Substitutions in a minibinder against glycine cleavage system H protein

The starting design was a 64-residue minibinder directed at glycine cleavage system H protein. All structures and binding effects described here were computed rather than measured, and they may be mistaken.

Target sequence: MEVKDLLFTKTHEWIKVEGNIGIVGITDYAQQQLGEVVFIELPQVDKEVEQFSQVGTIESTKAASDLYTPVSGKILEVNKNLEDQPNLVNESCFQEGWIFKIGLKDSKELDNLLDYSQYQELIKEEEH

Starting binder sequence: VSEEVVIENLELFVRMVRRRIRRGKGSRRSLRKLGRAFVYYFRWKYRDPEREEIFRRGVERILQ

Backbone model:
Amino acid sequence: MEVKDLLFTKTHEWIKVEGNIGIVGITDYAQQQLGEVVFIELPQVDKEVEQFSQVGTIESTKAASDLYTPVSGKILEVNKNLEDQPNLVNESCFQEGWIFKIGLKDSKELDNLLDYSQYQELIKEEEH
Amino acid sequence: VSEEVVIENLELFVRMVRRRIRRGKGSRRSLRKLGRAFVYYFRWKYRDPEREEIFRRGVERILQ
Repeated sequence: MEVKDLLFTKTHEWIKVEGNIGIVGITDYAQQQLGEVVFIELPQVDKEVEQFSQVGTIESTKAASDLYTPVSGKILEVNKNLEDQPNLVNESCFQEGWIFKIGLKDSKELDNLLDYSQYQELIKEEEH
Repeated sequence: VSEEVVIENLELFVRMVRRRIRRGKGSRRSLRKLGRAFVYYFRWKYRDPEREEIFRRGVERILQ
């Protein structure tokens, strides 16, 4: 999975789109800011959610963060491995640390997301 | 794993419980999920079943 091919939110989620299914996690920047993740409140499978709404919570030793969905749709699957190994978000945020899969309701919503270059500009500005 | 490590992690757990309560997620069910997750975190990090059991009992007392 190439990080440069992902789309991003302003709240530091990434999405990989494969057909009408999106795979979602948090970015390397986000997991670094959080520190060691201890608990993830995973999204509810089968729930219909709207773009940028809160679908979960991530708790670390250092901070807590809400998890937002990049797109509207139906939650199709969650990464059950994160129930016992939430640290996968730290160790493998773009691969084994994926959090949920969502069926896209409207592919035009992808136009509201950031590409890699835009996201890199966002986190550069946040560090100022 | 020393007793100081167990105590330090129990203190950390209390801070996480308080943070979760402040965020409006302090239901008994939610805090029990956090407690179980923290026991798994302790297990993974320290790999010491005897200290893990001591830690787990401490977590249970905090959640009473």

The binder lay against the target with two helices. On helix 1, Leu12 touched target Thr61 and Met16 touched target Val38. Binder Arg19, Arg20 and Arg23 formed salt bridges to an acidic patch made of target Glu41, Glu59 and Asp66. On helix 2, Lys33, Leu34 and Ala37 gathered around target Phe39, while Phe38 and Tyr41 met target Val38. Binder Tyr41 and Lys45 also engaged target Glu36, and binder Trp44 reached target Asn87. Each step was made on the incumbent, the best design up to that point, and compared with it.

In step 1, the binder with Arg20Lys/Arg23Lys was a weaker predicted hit than the starting design. Lys20 kept the salt bridges to target Glu41 and Glu59 but no longer lay against target Phe39. Lys23 still touched target Ala64 but lost the bridge to target Asp66. Charge alone was apparently not enough, perhaps because arginine reaches farther and offers a flat group for stacking. The cost could not be divided between the substitutions, and both were dropped.

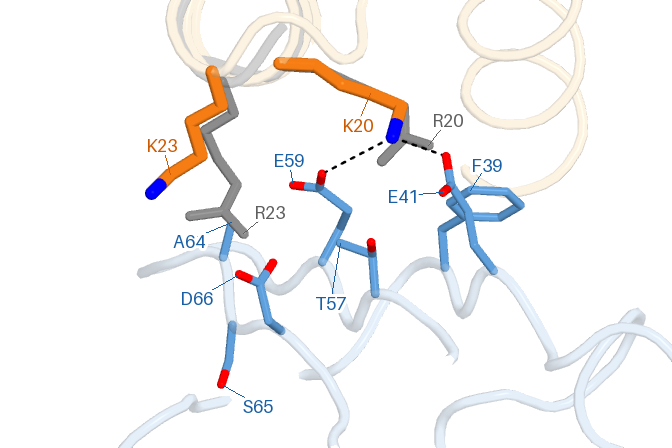
Arg20Lys/Arg23Lys near target Phe39, Glu41, Glu59 and Asp66, with old side chains in gray, new ones in orange and target residues in blue. In every panel, a dashed line is a polar contact in that particular model; only those that persist from model to model count as bonds in the text.

In step 2, Leu34Met gave a predicted affinity that was greatly improved. Leucine had touched only target Phe39, whereas methionine also reached target Glu59, and binder Arg20 gained a hydrogen bond to target Thr57. The longer, flexible side chain probably fitted better beside the aromatic ring and its neighbours. This variant became the incumbent.

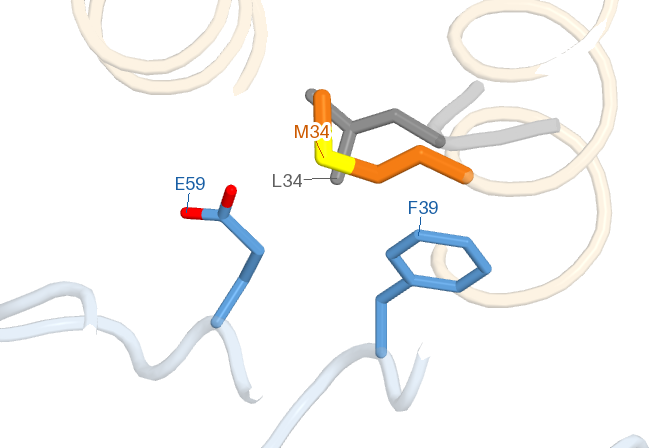
Leu34Met beside target Phe39 and Glu59.

In step 3, the computed verdict on Met34Glu was much worse. The variant could not be placed on the target with confidence, so there were no new contacts to read. Methionine had sat against target Phe39 and Glu59, and a carboxylate there would probably be partly buried next to another negative charge. Met34 stayed.

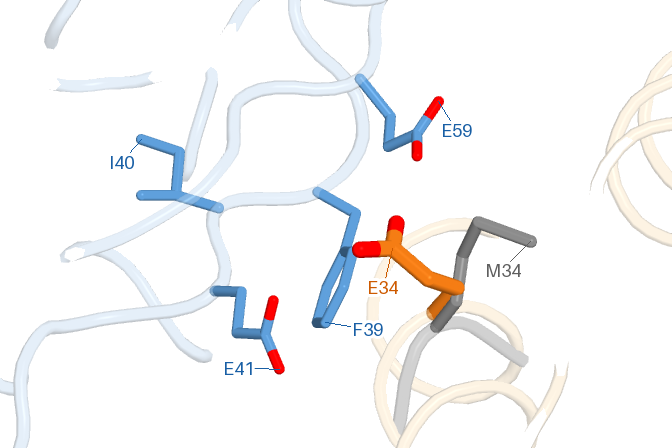
Met34Glu laid onto the earlier design's pose, near target Phe39, Glu41 and Glu59.

In step 4, Arg19Tyr was predicted to leave a far poorer binder than the incumbent. Arg19 had bridged to target Glu59, hydrogen-bonded to the backbone of target Ser60 and Ala63, and rested on target Ala63 and Ala64. With tyrosine, no reliable binding arrangement emerged. A neutral, rigid ring could not supply the charge or the spread of hydrogen-bond donors, which plausibly accounted for the loss. Arginine was retained.

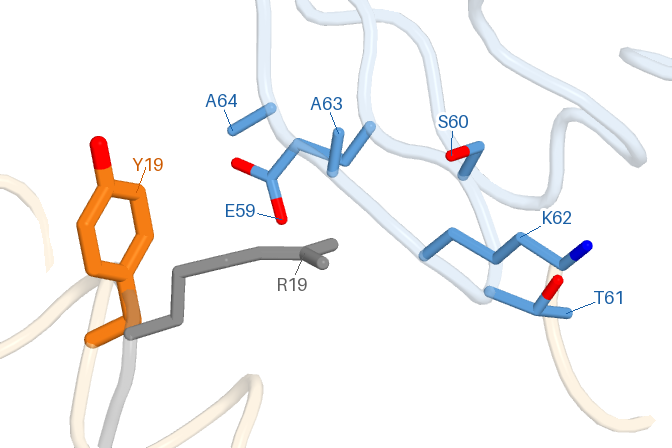
Arg19Tyr beside the target segment from Glu59 to Ala64.

In step 5, the Tyr41Lys binder was modelled as a much weaker hit. Tyrosine had hydrogen-bonded to target Glu36 and covered both that residue and target Val38. Lysine made only a salt bridge to target Glu36, while binder Lys45 lost its own bridge to that residue. Binder Met34 also parted from target Glu59, and binder Trp44 from target Asn87. An ion pair seemed a poor exchange for aromatic packing, and the substitution was discarded.

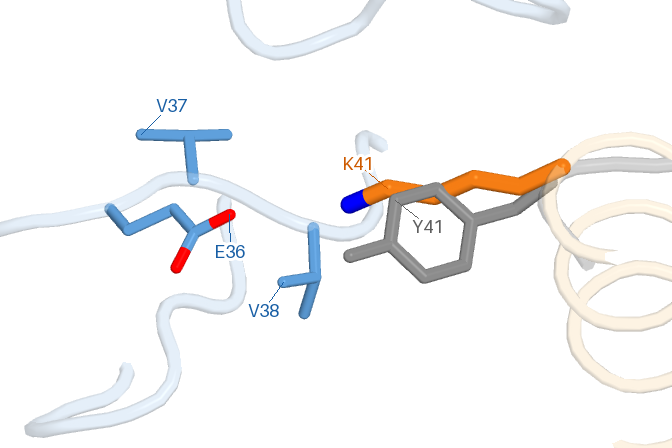
Tyr41Lys near target Glu36, Val37 and Val38, with the old binder laid onto the new pose.

In step 6, Met34Leu/Tyr41Trp compromised the predicted affinity. Trp41 lay across target Glu36, Val38 and Thr61 but lacked tyrosine's hydrogen bond, and binder Trp44 left target Asn87. Undoing step 2 was a likely source of the loss, although the effect of tryptophan was not isolated. Leu34 touched both target Phe39 and Glu59 this time, so reaching Glu59 could not by itself explain methionine's advantage. Neither change was kept from this step.

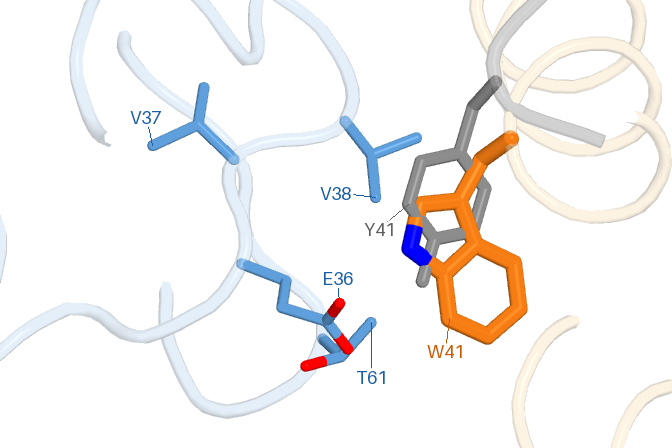
Tyr41Trp against target Glu36, Val37, Val38 and Thr61.

In step 7, Leu12Phe came out much worse in the prediction. Phenylalanine touched target Thr61 just as leucine had, so the contacts did not explain the result. The ring may have been too bulky for this spot or for the binder's own packing. Leu12 remained.

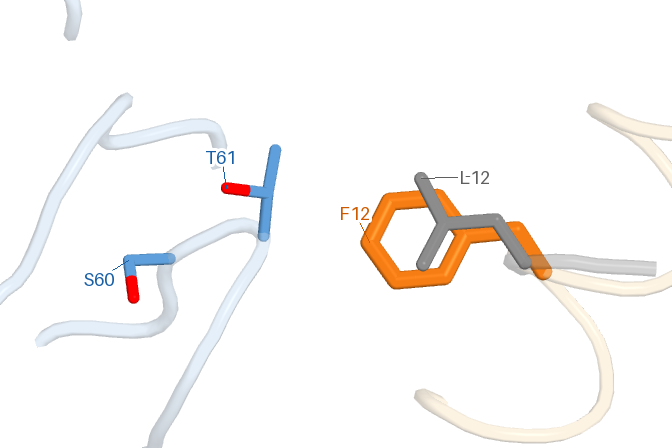
Leu12Phe next to target Ser60 and Thr61.

In step 8, Met34Val was expected to make a far poorer binder. Valine kept the contact with target Phe39 but fell short of target Glu59, and binder Arg20 lost its hydrogen bond to target Thr57. Binder Lys25 shifted from target Thr57 to a salt bridge with target Glu41, and binder Met16 picked up target Glu59, without making up the difference. Valine is short, β-branched and less favourable in helices. Taken with leucine and glutamate, it suggested that position 34 needed a long, flexible, nonpolar side chain. The incumbent stood.

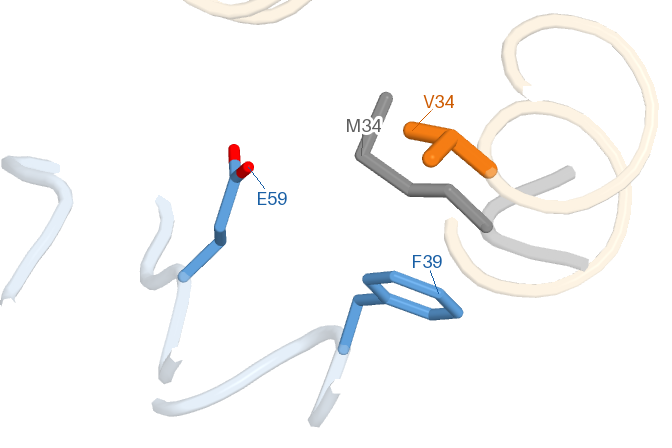
Met34Val beside target Phe39 and Glu59.

In step 9, the binder with Lys25Tyr was a stronger predicted hit than the incumbent. In the loop between the binder's helices, Lys25 had hydrogen-bonded to target Gln54 and touched target Thr57. Tyrosine lay against target Gln54, Thr57 and Asp66 and hydrogen-bonded to Asp66. Elsewhere, binder Tyr41 gained contact with target Thr61 and binder Trp44 lost target Asn87. The ring probably helped by covering more surface while still offering a donor to the acidic patch. Tyr25 joined Met34 in the new incumbent.

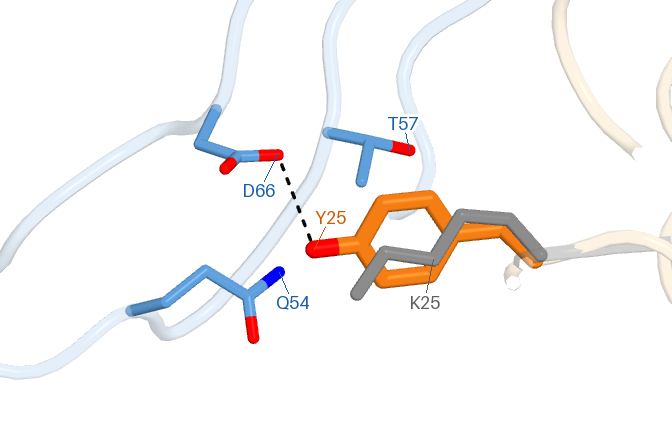
Lys25Tyr among target Gln54, Thr57 and Asp66.

In step 10, Arg23Met/Phe38Glu severely compromised the computed affinity. No dependable model of the complex was obtained. In the incumbent, Arg23 bridged target Glu59 and Asp66 and lay along target Ala64 and Ser65, while binder Phe38 rested on target Val38. The pair removed a positive charge from the acidic patch and put a negative one at a hydrophobic contact. Either could have done the damage, and both were discarded.

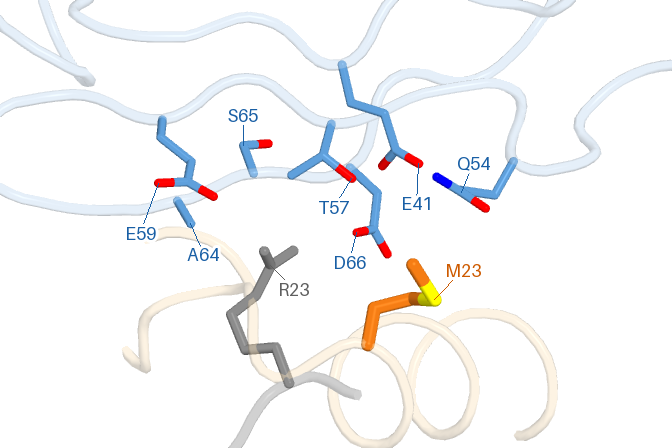
Arg23Met near target Glu59, Ala64, Ser65 and Asp66.

In step 11, the prediction for Ala37Ser/Tyr41Trp was, in a word, better. Ser37 kept alanine's contact with target Phe39 and added a hydrogen bond to the backbone of target Val38. Trp41 covered target Glu36, Val38 and Thr61 as tyrosine had, though without the hydrogen bond to Glu36, and binder Trp44 regained target Asn87. A small hydroxyl and a broader ring may both have suited this stretch of the target, but neither was tested alone, so the credit belonged to the pair. Both passed into the incumbent.

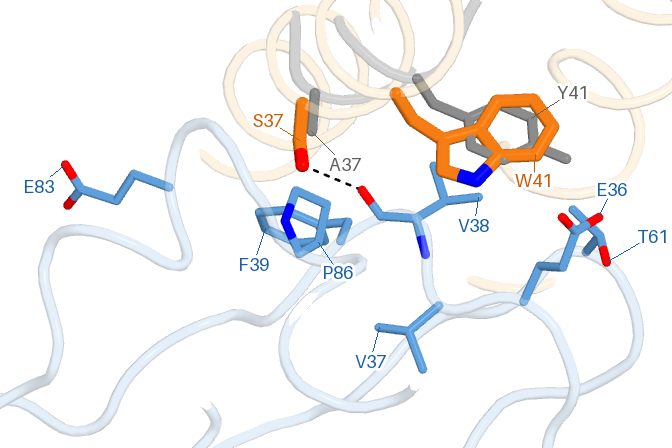
Ala37Ser/Tyr41Trp against target Glu36, Val38, Phe39 and Thr61.

In step 12, Arg23Pro/Lys33Tyr was predicted to leave a much poorer binder. Its position on the target was too uncertain to interpret. Proline removed the side chain that had bridged target Glu59 and Asp66, and may also have distorted helix 1. Tyrosine replaced a lysine that had lain against target Phe39, but its own effect could not be separated. The incumbent was unchanged.

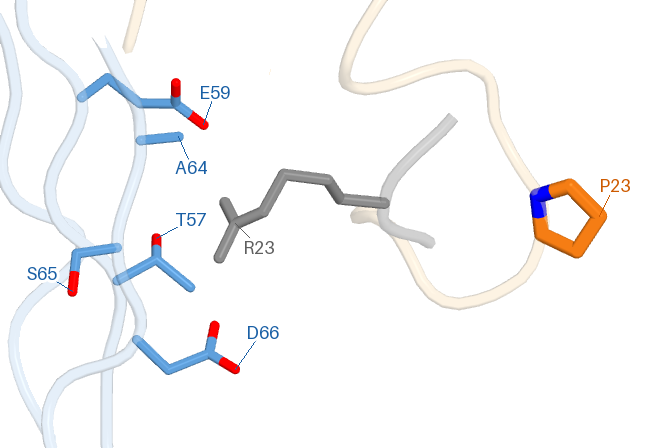
Arg23Pro laid onto the earlier design's pose, near target Glu59, Ala64, Ser65 and Asp66.

In step 13, the Leu12Arg/Arg20Met binder was a far weaker hit by prediction. The complex could not be modelled with any certainty. Arg20 had bridged target Glu41 and Glu59, hydrogen-bonded to target Thr57 and leaned on target Phe39, and methionine could at best have replaced the packing. Arg12 meanwhile brought a charge to where leucine had met target Thr61. Both were plausible causes, and neither was carried forward.

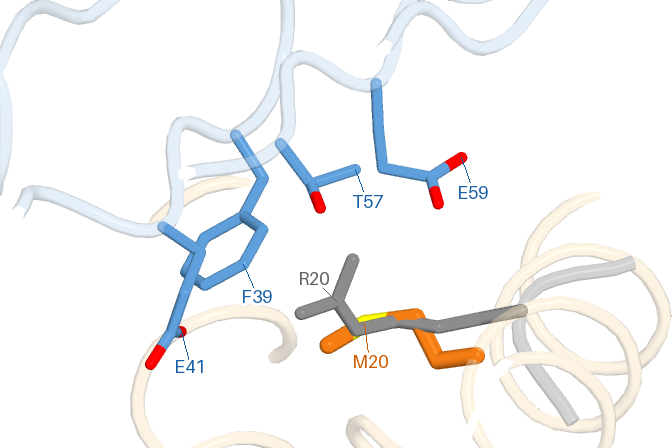
Arg20Met near target Phe39, Glu41, Thr57 and Glu59.

In step 14, Tyr40Pro sharply reduced the expected affinity. Proline touched target Asp84 as tyrosine had, so the contacts gave no explanation. Proline lacks the backbone NH needed for helical hydrogen bonding, and it may have bent or loosened helix 2 just before Trp41. Tyr40 was kept.

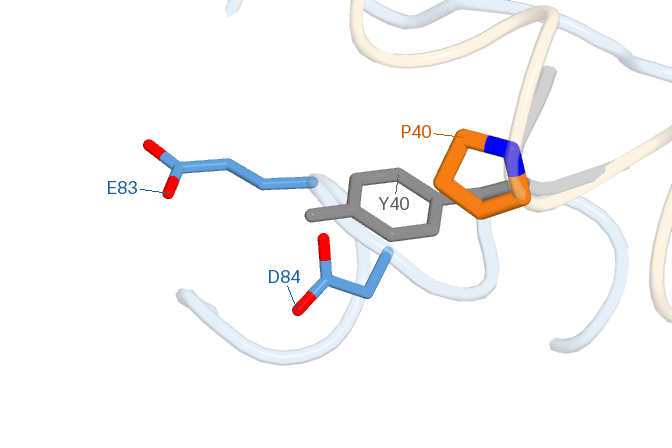
Tyr40Pro beside target Glu83 and Asp84.

In step 15, Trp41Met was computed to be much worse. Methionine held on to target Val38 and reached target Pro86, but gave up target Glu36 and Thr61. Binder Ser37 lost its backbone hydrogen bond, binder Met34 lost target Glu59, and binder Trp44 moved from target Asn87 to Gln85. As with lysine in step 5, the changes spread along helix 2, suggesting that a broad ring at position 41 helped seat the whole helix. Trp41 stayed.

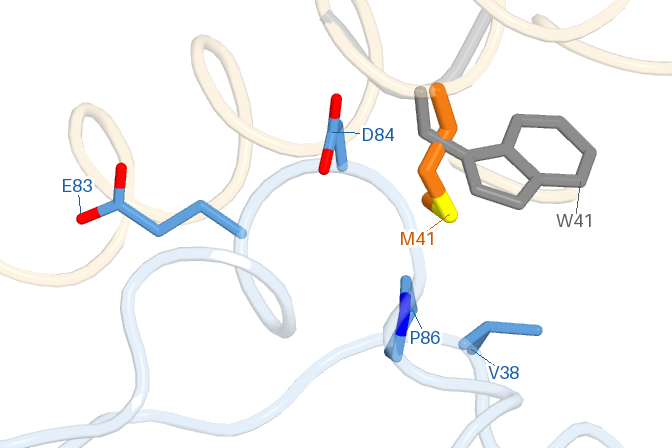
Trp41Met near target Val38, Glu83, Asp84 and Pro86, with the old binder laid onto the new pose.

In step 16, Arg19Met left a poorer predicted binder than the incumbent. Methionine made no persistent contact with the target, forfeiting the salt bridge to target Glu59 and the hydrogen bonds to the backbone of target Ser60 and Ala63. Binder Arg23 also slipped off target Ala64. New contacts from binder Trp41 and Lys45 to target Glu36 did not compensate. The loss was milder than with tyrosine on the earlier incumbent, but both results pointed to a need for arginine's charged, hydrogen-bonding tip. The substitution was dropped.

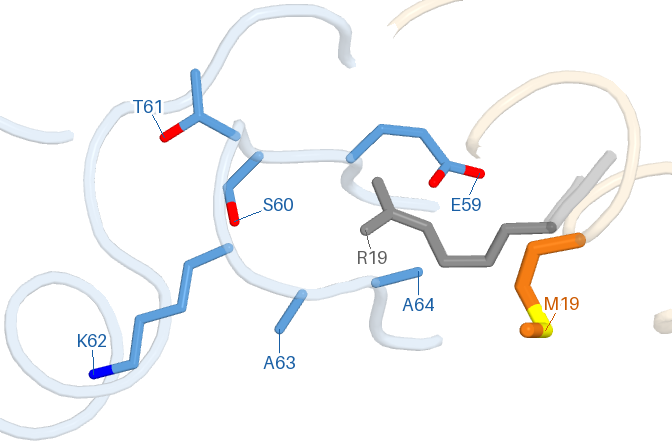
Arg19Met beside the target segment from Glu59 to Ala64.

The best design overall was the incumbent from step 11, carrying Lys25Tyr/Leu34Met/Ala37Ser/Tyr41Trp. It was predicted to bind far better than the starting design, and its interface was modelled with confidence.

Final binder sequence: VSEEVVIENLELFVRMVRRRIRRGYGSRRSLRKMGRSFVYWFRWKYRDPEREEIFRRGVERILQ

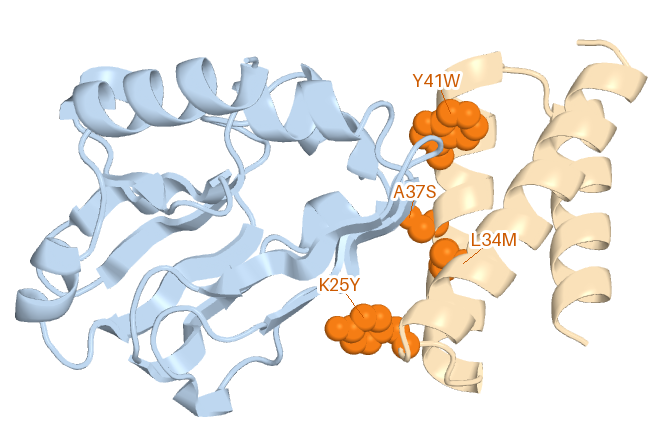
The final complex, with the target in pale blue, the binder in pale orange and the side chains that differ from the start as orange spheres.

The predictions favoured a binder that met the target's acidic patch of Glu41, Glu59 and Asp66 with arginines at positions 19, 20 and 23. The evidence was most direct for Arg19, since the other two were changed only in paired substitutions. Beside that patch, they favoured tyrosine at binder position 25, covering target Thr57 and hydrogen-bonding to target Asp66.

Around target Val38 and Phe39, the predictions favoured methionine at binder position 34 and a large aromatic residue at 41, with the best result from Trp41 paired with Ser37. Leucine was preferred to phenylalanine at binder position 12, against target Thr61. They argued against trading the arginines for lysines or neutral residues, putting an acidic or short branched side chain at 34, removing the ring at 41, and placing proline within the binding helices.